User: The target is a cupin type-2 domain-containing protein: MAEEPRIIIPSEAPGRKTSGGGDLKFFLQKEDGLTCGTFTMQPGDRLSKNVMAHPGDELYYVLKGPAYCDLPDYDNKRVEIREGQAFLIPAGTKHIPNNIPGKREAVVFYMCTKWP
The starting antibody Fv is: VH: DVQLQESGPSLVKPSQTLSLTCSVTGDSVSNGFWSWIRKFPGNRLEYMGYVHDEGPAYYNPSLKSRISITRDTSKNQYYLDLNSVTTEDTATYYCANGGLQYWGQGTLVTVSA VL: DIVLTQSPATLSVTPGNSVSLSCRASQSVSKDLHWYQQKSHESPRLLIKAASIRLSGIPSRFSGSGSGTDFTLSINSVETEDFGMYFCQQDESRPWTFGGGTKLEIK

Computed backbone of the complex, before any changes:
Amino acid sequence: MAEEPRIIIPSEAPGRKTSGGGDLKFFLQKEDGLTCGTFTMQPGDRLSKNVMAHPGDELYYVLKGPAYCDLPDYDNKRVEIREGQAFLIPAGTKHIPNNIPGKREAVVFYMCTKWP
Amino acid sequence: DVQLQESGPSLVKPSQTLSLTCSVTGDSVSNGFWSWIRKFPGNRLEYMGYVHDEGPAYYNPSLKSRISITRDTSKNQYYLDLNSVTTEDTATYYCANGGLQYWGQGTLVTVSA
Amino acid sequence: DIVLTQSPATLSVTPGNSVSLSCRASQSVSKDLHWYQQKSHESPRLLIKAASIRLSGIPSRFSGSGSGTDFTLSINSVETEDFGMYFCQQDESRPWTFGGGTKLEIK
Repeated sequence: MAEEPRIIIPSEAPGRKTSGGGDLKFFLQKEDGLTCGTFTMQPGDRLSKNVMAHPGDELYYVLKGPAYCDLPDYDNKRVEIREGQAFLIPAGTKHIPNNIPGKREAVVFYMCTKWP
Repeated sequence: DVQLQESGPSLVKPSQTLSLTCSVTGDSVSNGFWSWIRKFPGNRLEYMGYVHDEGPAYYNPSLKSRISITRDTSKNQYYLDLNSVTTEDTATYYCANGGLQYWGQGTLVTVSA
Repeated sequence: DIVLTQSPATLSVTPGNSVSLSCRASQSVSKDLHWYQQKSHESPRLLIKAASIRLSGIPSRFSGSGSGTDFTLSINSVETEDFGMYFCQQDESRPWTFGGGTKLEIK
């Protein structure tokens, strides 16, 4: 039985601090599938102190930007994702979401097809 | 560059816990996710599960009540514990990275009285 | 669970001939189908990922094709070093599963 429609207010959504000090929120978490929500990073921070990779595909959409993502397997390339842009991270791709060069708070919607 | 090596007992008695260690060099076990796979006599492969730093471990439902996968980042190792083994758990056990590109050499574990 | 059925179970071939190995999924796995080679006393070796992407260092005589439920690994001009087991594996849907394997042996 699916849940009823409801408005989700991000400040009230379940969440936690990430290992890099970011704010991670969960809007939807399916047991064996889709997980989505937002994460927030302050200027100079990275989301996780560790390199991330997930068994599912991940999509970012930048709500408040820019945000950045470093790709260790692509010669540590730093990708800038501007506000209103999406970024696809295929399953298994090592990535480091960050706001290291950023001057203001970054807010990113994320969706991962198989979390973690 | 990434290398994985399994270690642990080669013989385990029924009803005991099978405990294996995977030692990793060339990458950190805190990065991404890390897998255990086993190969039964007769060449049947089974994906057992993985451990992930930023989320819960995943376990094959066929093993969920018996399996635990954990890690120790200070030693750069991750572990397999399989409880209440039977002779049907006799297999070659492999550790591998998340993309299943880098595998350990495998260790045969026999479950026998 | 997604069942991967590999056929034939055993394939006998004279070196120099070409062969095709089949993997059929019980439901669509899109392109999330991977091929491994395993020789006696060795670990599995990833040959082809995502149905058709050959990994670096894998000889060009290996190729993969297919999507959805029907997948093929082709080996053009089989060499003596190619004999062994071949497995397909899907990671589209958990639990991730392997096929039963095809043994490639000398005729």
Where do they meet?

Model: I number each chain sequentially, marking binder residues H: (heavy) or L: (light) and leaving target residues unprefixed. Heavy-chain loops lie along Asn50 to Pro55 and reach Arg16, Ser19, Ser48, Lys94 and Pro116. The light chain meets Pro55 and Lys114. All structures and outcomes here are predictions, so experiments might show otherwise.

User: Take threonine in place of H:Asn31, tyrosine in place of H:Phe33 and phenylalanine in place of H:Asp53. The originals contact Val51, Ala53 to Pro55, and Asn50, respectively. Does this raise, lower or preserve binding?

Model: It raises predicted binding greatly, making this the working design. H:Thr31 rests against Val51 and Lys94, H:Tyr33 keeps the ring's contacts, and H:Phe53 meets Asn50. Hydrogen bonds to Asn50 and Val51 disappear, so nonpolar packing may matter more here.

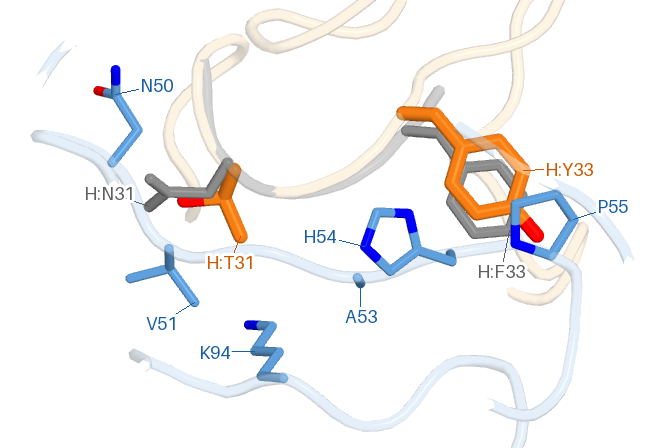
Tyrosine at H:33 and threonine at H:31 near Val51, Pro55 and Lys94, with old side chains gray, new ones orange and target residues blue. These views use one predicted model apiece and draw its polar contacts as dashes; the description keeps to bonds found in a majority of the models.

User: H:Pro56 lies against Pro116, and L:Glu92 grazes Lys114. Is leucine in place of H:Pro56, with methionine in place of L:Glu92, favourable or unfavourable?

Model: Favourable, as modelled, and both carry forward. H:Leu56 spans Trp115 and Pro116, while L:Met92 stays peripheral. H:Phe53 gains contacts too, and the broader packing may outweigh lost hydrogen bonds to Arg16 and Ala53.

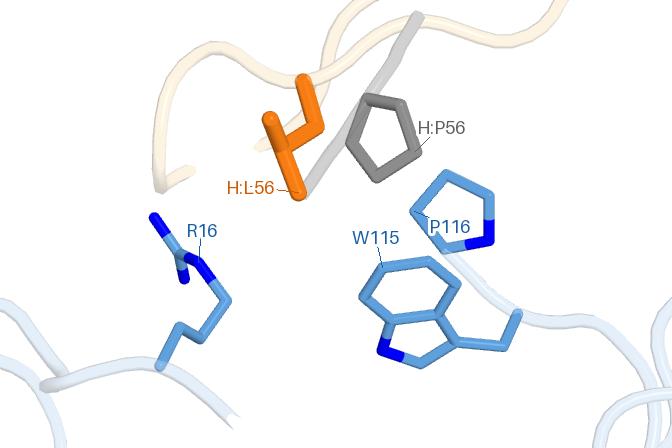
Leucine in place of H:Pro56, near Trp115 and Pro116.

User: Consider aspartate in place of H:Phe53, asparagine in place of L:Asp91 and leucine in place of L:Arg94. The phenylalanine contacts Ser48, Asn50 to Met52, and His54; the others hold Lys114 and Trp115. Does affinity go up or down?

Model: Far down, by prediction, so the working design stands. No reliable pose emerges, and the replacements' effects cannot be separated.

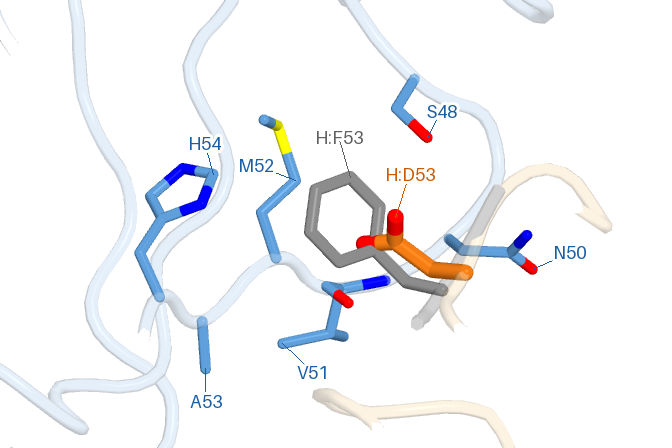
Aspartate in place of H:Phe53, near Asn50 and Met52.

User: H:Gly32 hydrogen-bonds to Val51, backbone to backbone. Categorise arginine in place of H:Gly32: affinity-enhancing, affinity-reducing or affinity-neutral.

Model: Strongly affinity-reducing in the prediction, and dropped. Its placement is uncertain; such a close backbone approach probably leaves no room for arginine.

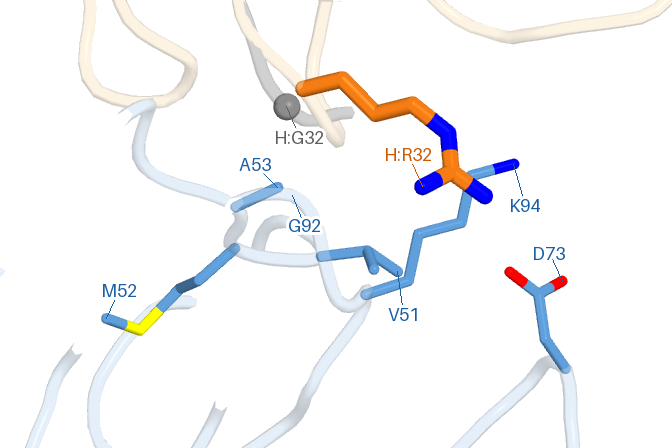
Arginine in place of H:Gly32, overlaid on the earlier pose near Val51 and Lys94.

User: H:Ser30 touches Asn50. With asparagine in its place, how does binding compare with the working design's?

Model: It is expected to be about the same, so serine stays. Asparagine makes the same contact, apparently adding nothing.

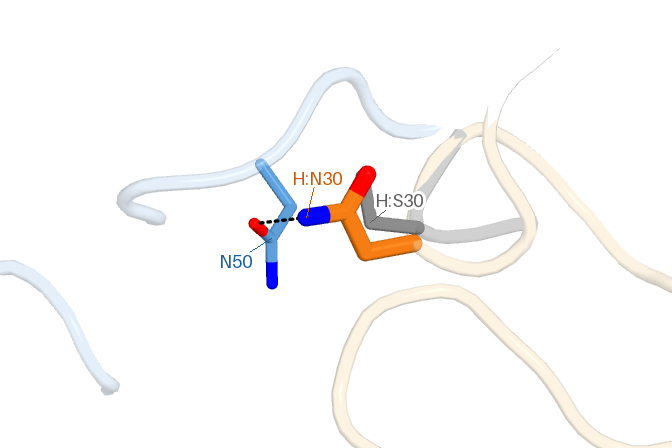
Asparagine in place of H:Ser30, beside Asn50.

User: This step puts asparagine in place of H:Thr31, aspartate in place of H:Phe53 and glutamate in place of L:Met92. The outgoing residues touch Val51 and Lys94, the Met52 patch, and, faintly, Lys114. Is binding raised, lowered or preserved?

Model: Lowered, as computed, so these reversions are set aside. Hydrogen bonds form to Val51, Ser48 and Lys114, among others, but seemingly cannot repay the lost packing.

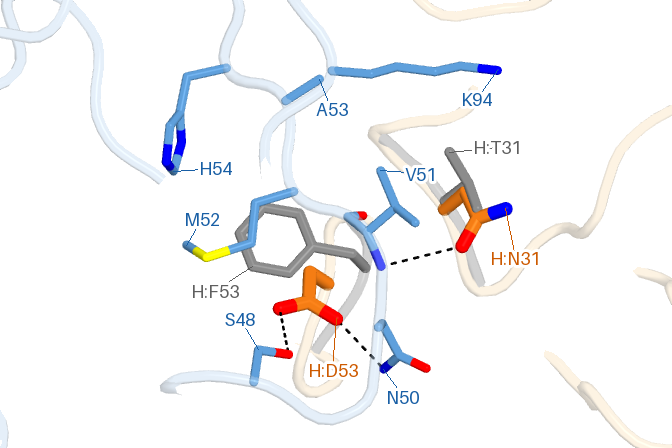
Aspartate at H:53 and asparagine at H:31, near Ser48, Asn50 and Val51.

User: H:Tyr33 covers Ala53 to Pro55, while L:Asp91 and L:Arg94 hydrogen-bond to Lys114 and Trp115. Are isoleucine, alanine and proline in their respective places favourable or unfavourable?

Model: Very unfavourable in the model, and none is kept. No dependable pose results. Losing the ring or the arginine's hydrogen bond could each contribute.

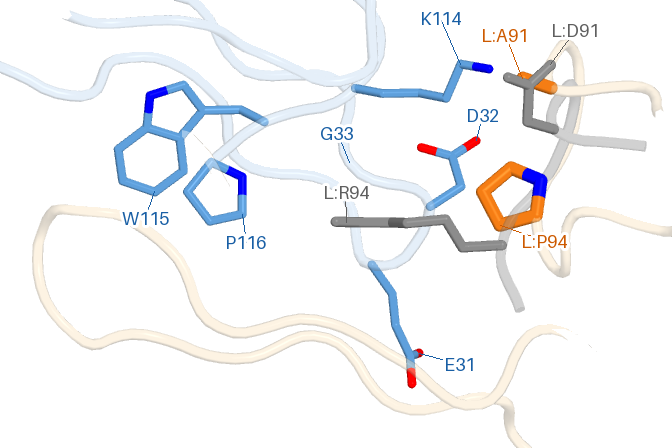
Proline at L:94 and alanine at L:91, near Lys114 and Trp115.

User: Would glutamate in place of H:Tyr33 alone, over that same stretch, push affinity up or down?

Model: Predicted affinity goes sharply down, so tyrosine stays. The complex is too uncertain to read, but a charged carboxylate is probably a poor substitute for a ring against Pro55.

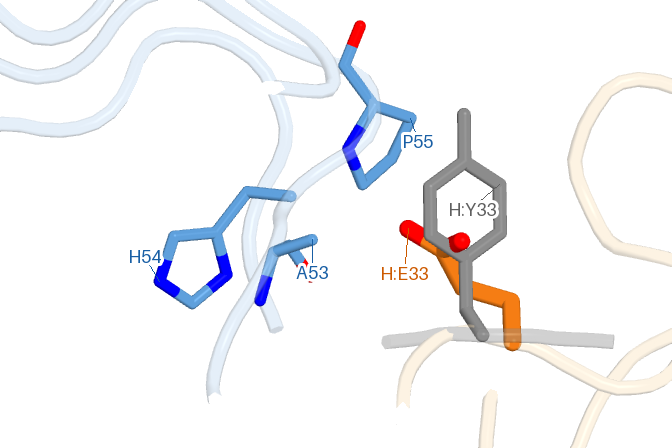
Glutamate in place of H:Tyr33, near Ala53, His54 and Pro55.

User: H:Asp27 forms a salt bridge with Lys94, H:Tyr50 contacts Pro55 and Pro116, and H:Leu56 covers Trp115 and Pro116. Categorise tyrosine in place of H:Asp27, isoleucine in place of H:Tyr50 and tryptophan in place of H:Leu56.

Model: Severely affinity-reducing, as modelled, and discarded. With no trustworthy pose, the lost charge, lost ring and added bulk all remain possible causes.

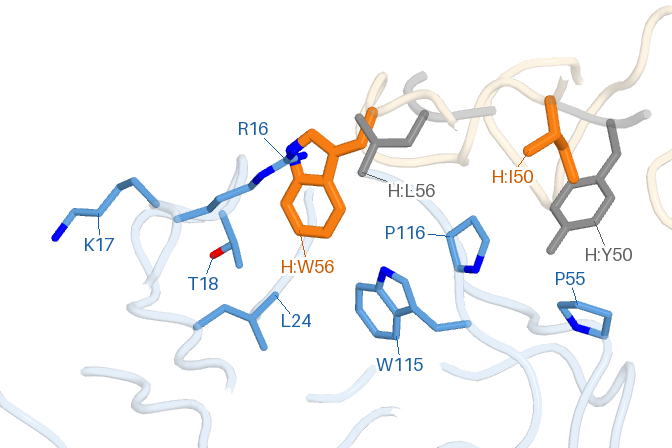
Tryptophan at H:56 and isoleucine at H:50, near Pro55, Trp115 and Pro116.

User: H:His52 rests on Pro116, which H:Ala57 skims, and H:Phe53 covers the Met52 patch. How does the design bind with valine in place of both H:His52 and H:Ala57, and isoleucine in place of H:Phe53?

Model: Much more weakly, by prediction, so the working design holds. The valines retain the Pro116 contacts, but H:Ile53 reaches only Asn50 and Met52, and H:Ser30 leaves Asn50. A branched side chain may cover this patch less well than a ring.

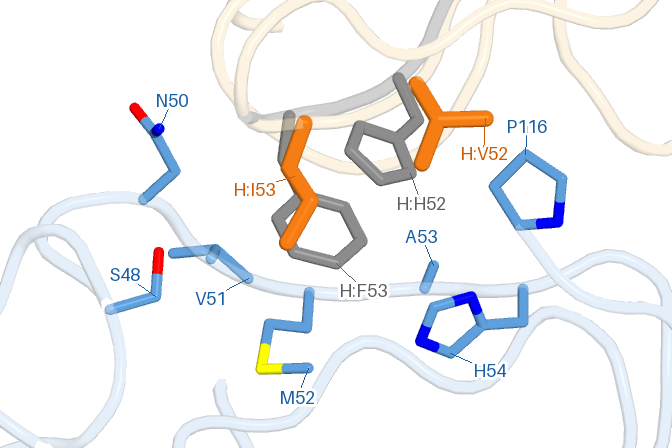
Isoleucine at H:53 and valine at H:52, near Met52 and Pro116.

User: Does asparagine alone in place of H:His52, against Pro116, raise, lower or preserve binding?

Model: It raises computed binding and joins the working design. H:Asn52 hardly reaches Pro116, and its neighbours lose some contact with Ser19 and Ser48, so the contacts do not explain the gain.

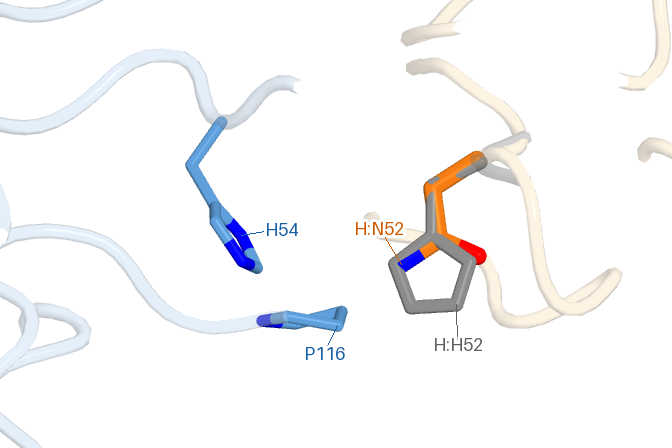
Asparagine in place of H:His52, near His54 and Pro116.

User: Take methionine in place of H:Tyr33, isoleucine in place of H:Phe53 and glutamine in place of H:Leu56, which currently pack around Pro55, Met52 and Trp115. Favourable or unfavourable?

Model: Highly unfavourable in the prediction, and not adopted. No clear pose emerges, perhaps because several packing surfaces change together.

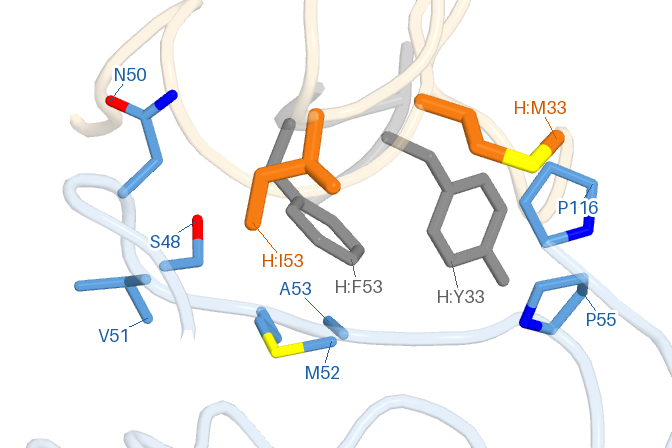
Isoleucine at H:53 and methionine at H:33, near Met52 and Pro55.

User: H:Tyr50 touches Pro55, H:Glu54 hydrogen-bonds to Ser19 and Ser48, and L:Arg94 to the backbones of Asp32 and Trp115. With asparagine, arginine and lysine in their respective places, does affinity move up or down?

Model: Steeply down, as modelled, so none is retained. The geometry is unresolved, though removing a ring, reversing a charge or losing arginine's forked hydrogen-bond donor might each hurt.

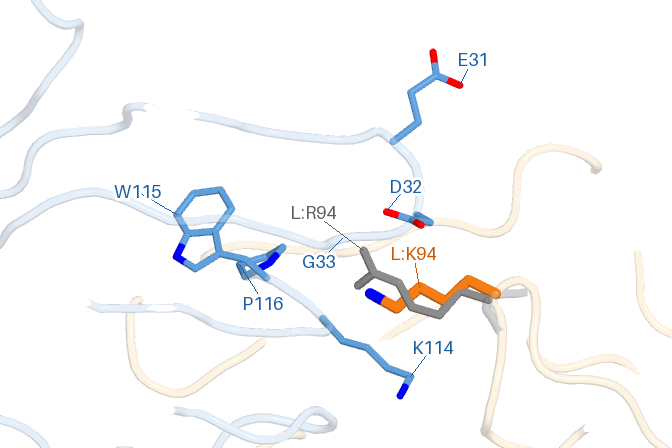
Lysine in place of L:Arg94, overlaid on the earlier pose near Asp32 and Trp115.

User: Categorise valine in place of H:Phe53, which lines Asn50 to His54, with tyrosine in place of H:Glu54, the partner of Ser19 and Ser48.

Model: Strongly affinity-reducing by prediction, leaving the working design unchanged. There is no convincing pose; reduced packing and disrupted serine hydrogen bonds are plausible causes.

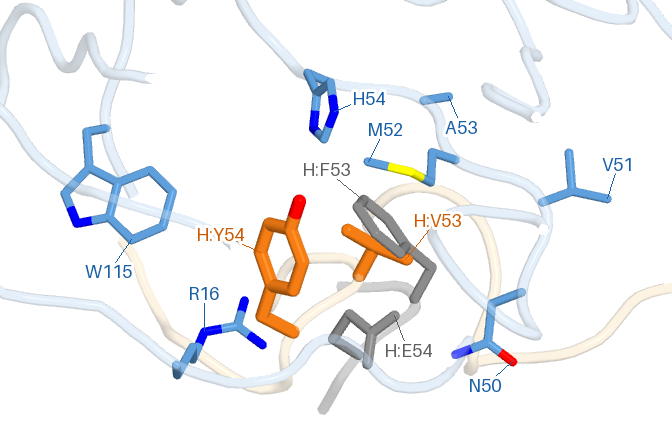
Valine at H:53 and tyrosine at H:54, near Arg16, Asn50 and Met52.

User: Consider valine in place of H:Ser30, tyrosine in place of H:Ala57 and glutamate in place of L:Met92. The serine touches Asn50; the others brush Pro116 and Lys114. How does this variant compare?

Model: It is predicted to bind more tightly, and all three are kept. Their contacts hardly change, but H:Glu54 regains a hydrogen bond to the Ser19 backbone, so the benefit may be indirect.

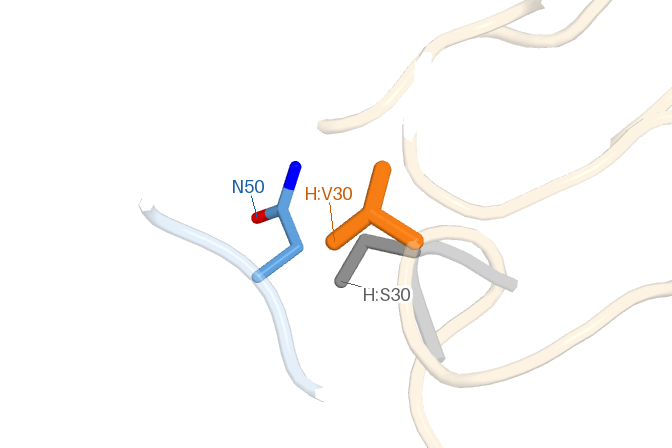
Valine in place of H:Ser30, beside Asn50.

User: Which design is best overall?

Model: This one, predicted to bind far better than the start: VH: DVQLQESGPSLVKPSQTLSLTCSVTGDSVVTGYWSWIRKFPGNRLEYMGYVNFEGLYYYNPSLKSRISITRDTSKNQYYLDLNSVTTEDTATYYCANGGLQYWGQGTLVTVSA VL: DIVLTQSPATLSVTPGNSVSLSCRASQSVSKDLHWYQQKSHESPRLLIKAASIRLSGIPSRFSGSGSGTDFTLSINSVETEDFGMYFCQQDESRPWTFGGGTKLEIK
It carries H:Val30, H:Thr31, H:Tyr33, H:Asn52, H:Phe53, H:Leu56 and H:Tyr57, and its interface is confidently modelled.

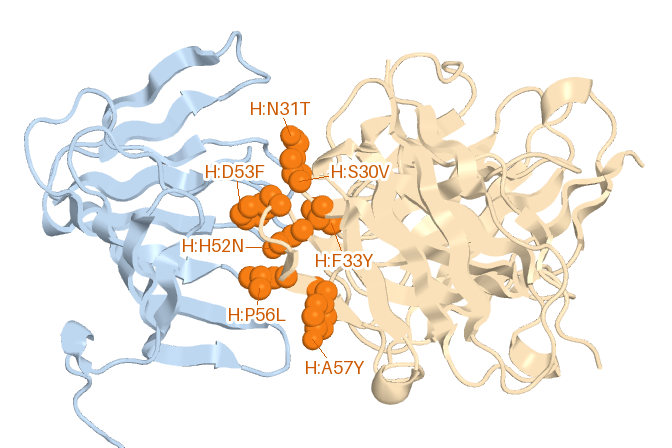
The final complex, with the target pale blue, the binder pale orange and changed side chains as orange spheres.

User: What does this target want from a binder?

Model: The predictions favour aromatic rings at H:33 and H:53 along Asn50 to Pro55, glycine at H:32 against the Val51 backbone, and leucine at H:56 on Trp115 and Pro116. H:Tyr50 and L:Trp96 also pack against Pro55. Around this core, H:Asp27 pairs with Lys94, H:Glu54 with Ser19 and Ser48, and L:Arg94 with the Asp32 and Trp115 backbones. Asparagine is preferred to histidine at H:52, while H:30 tolerates several small side chains.

They argue against arginine at H:32, glutamate at H:33, and aspartate or branched residues at H:53. The preferences at H:53 and H:56 come only from combined replacements, so they are less certain.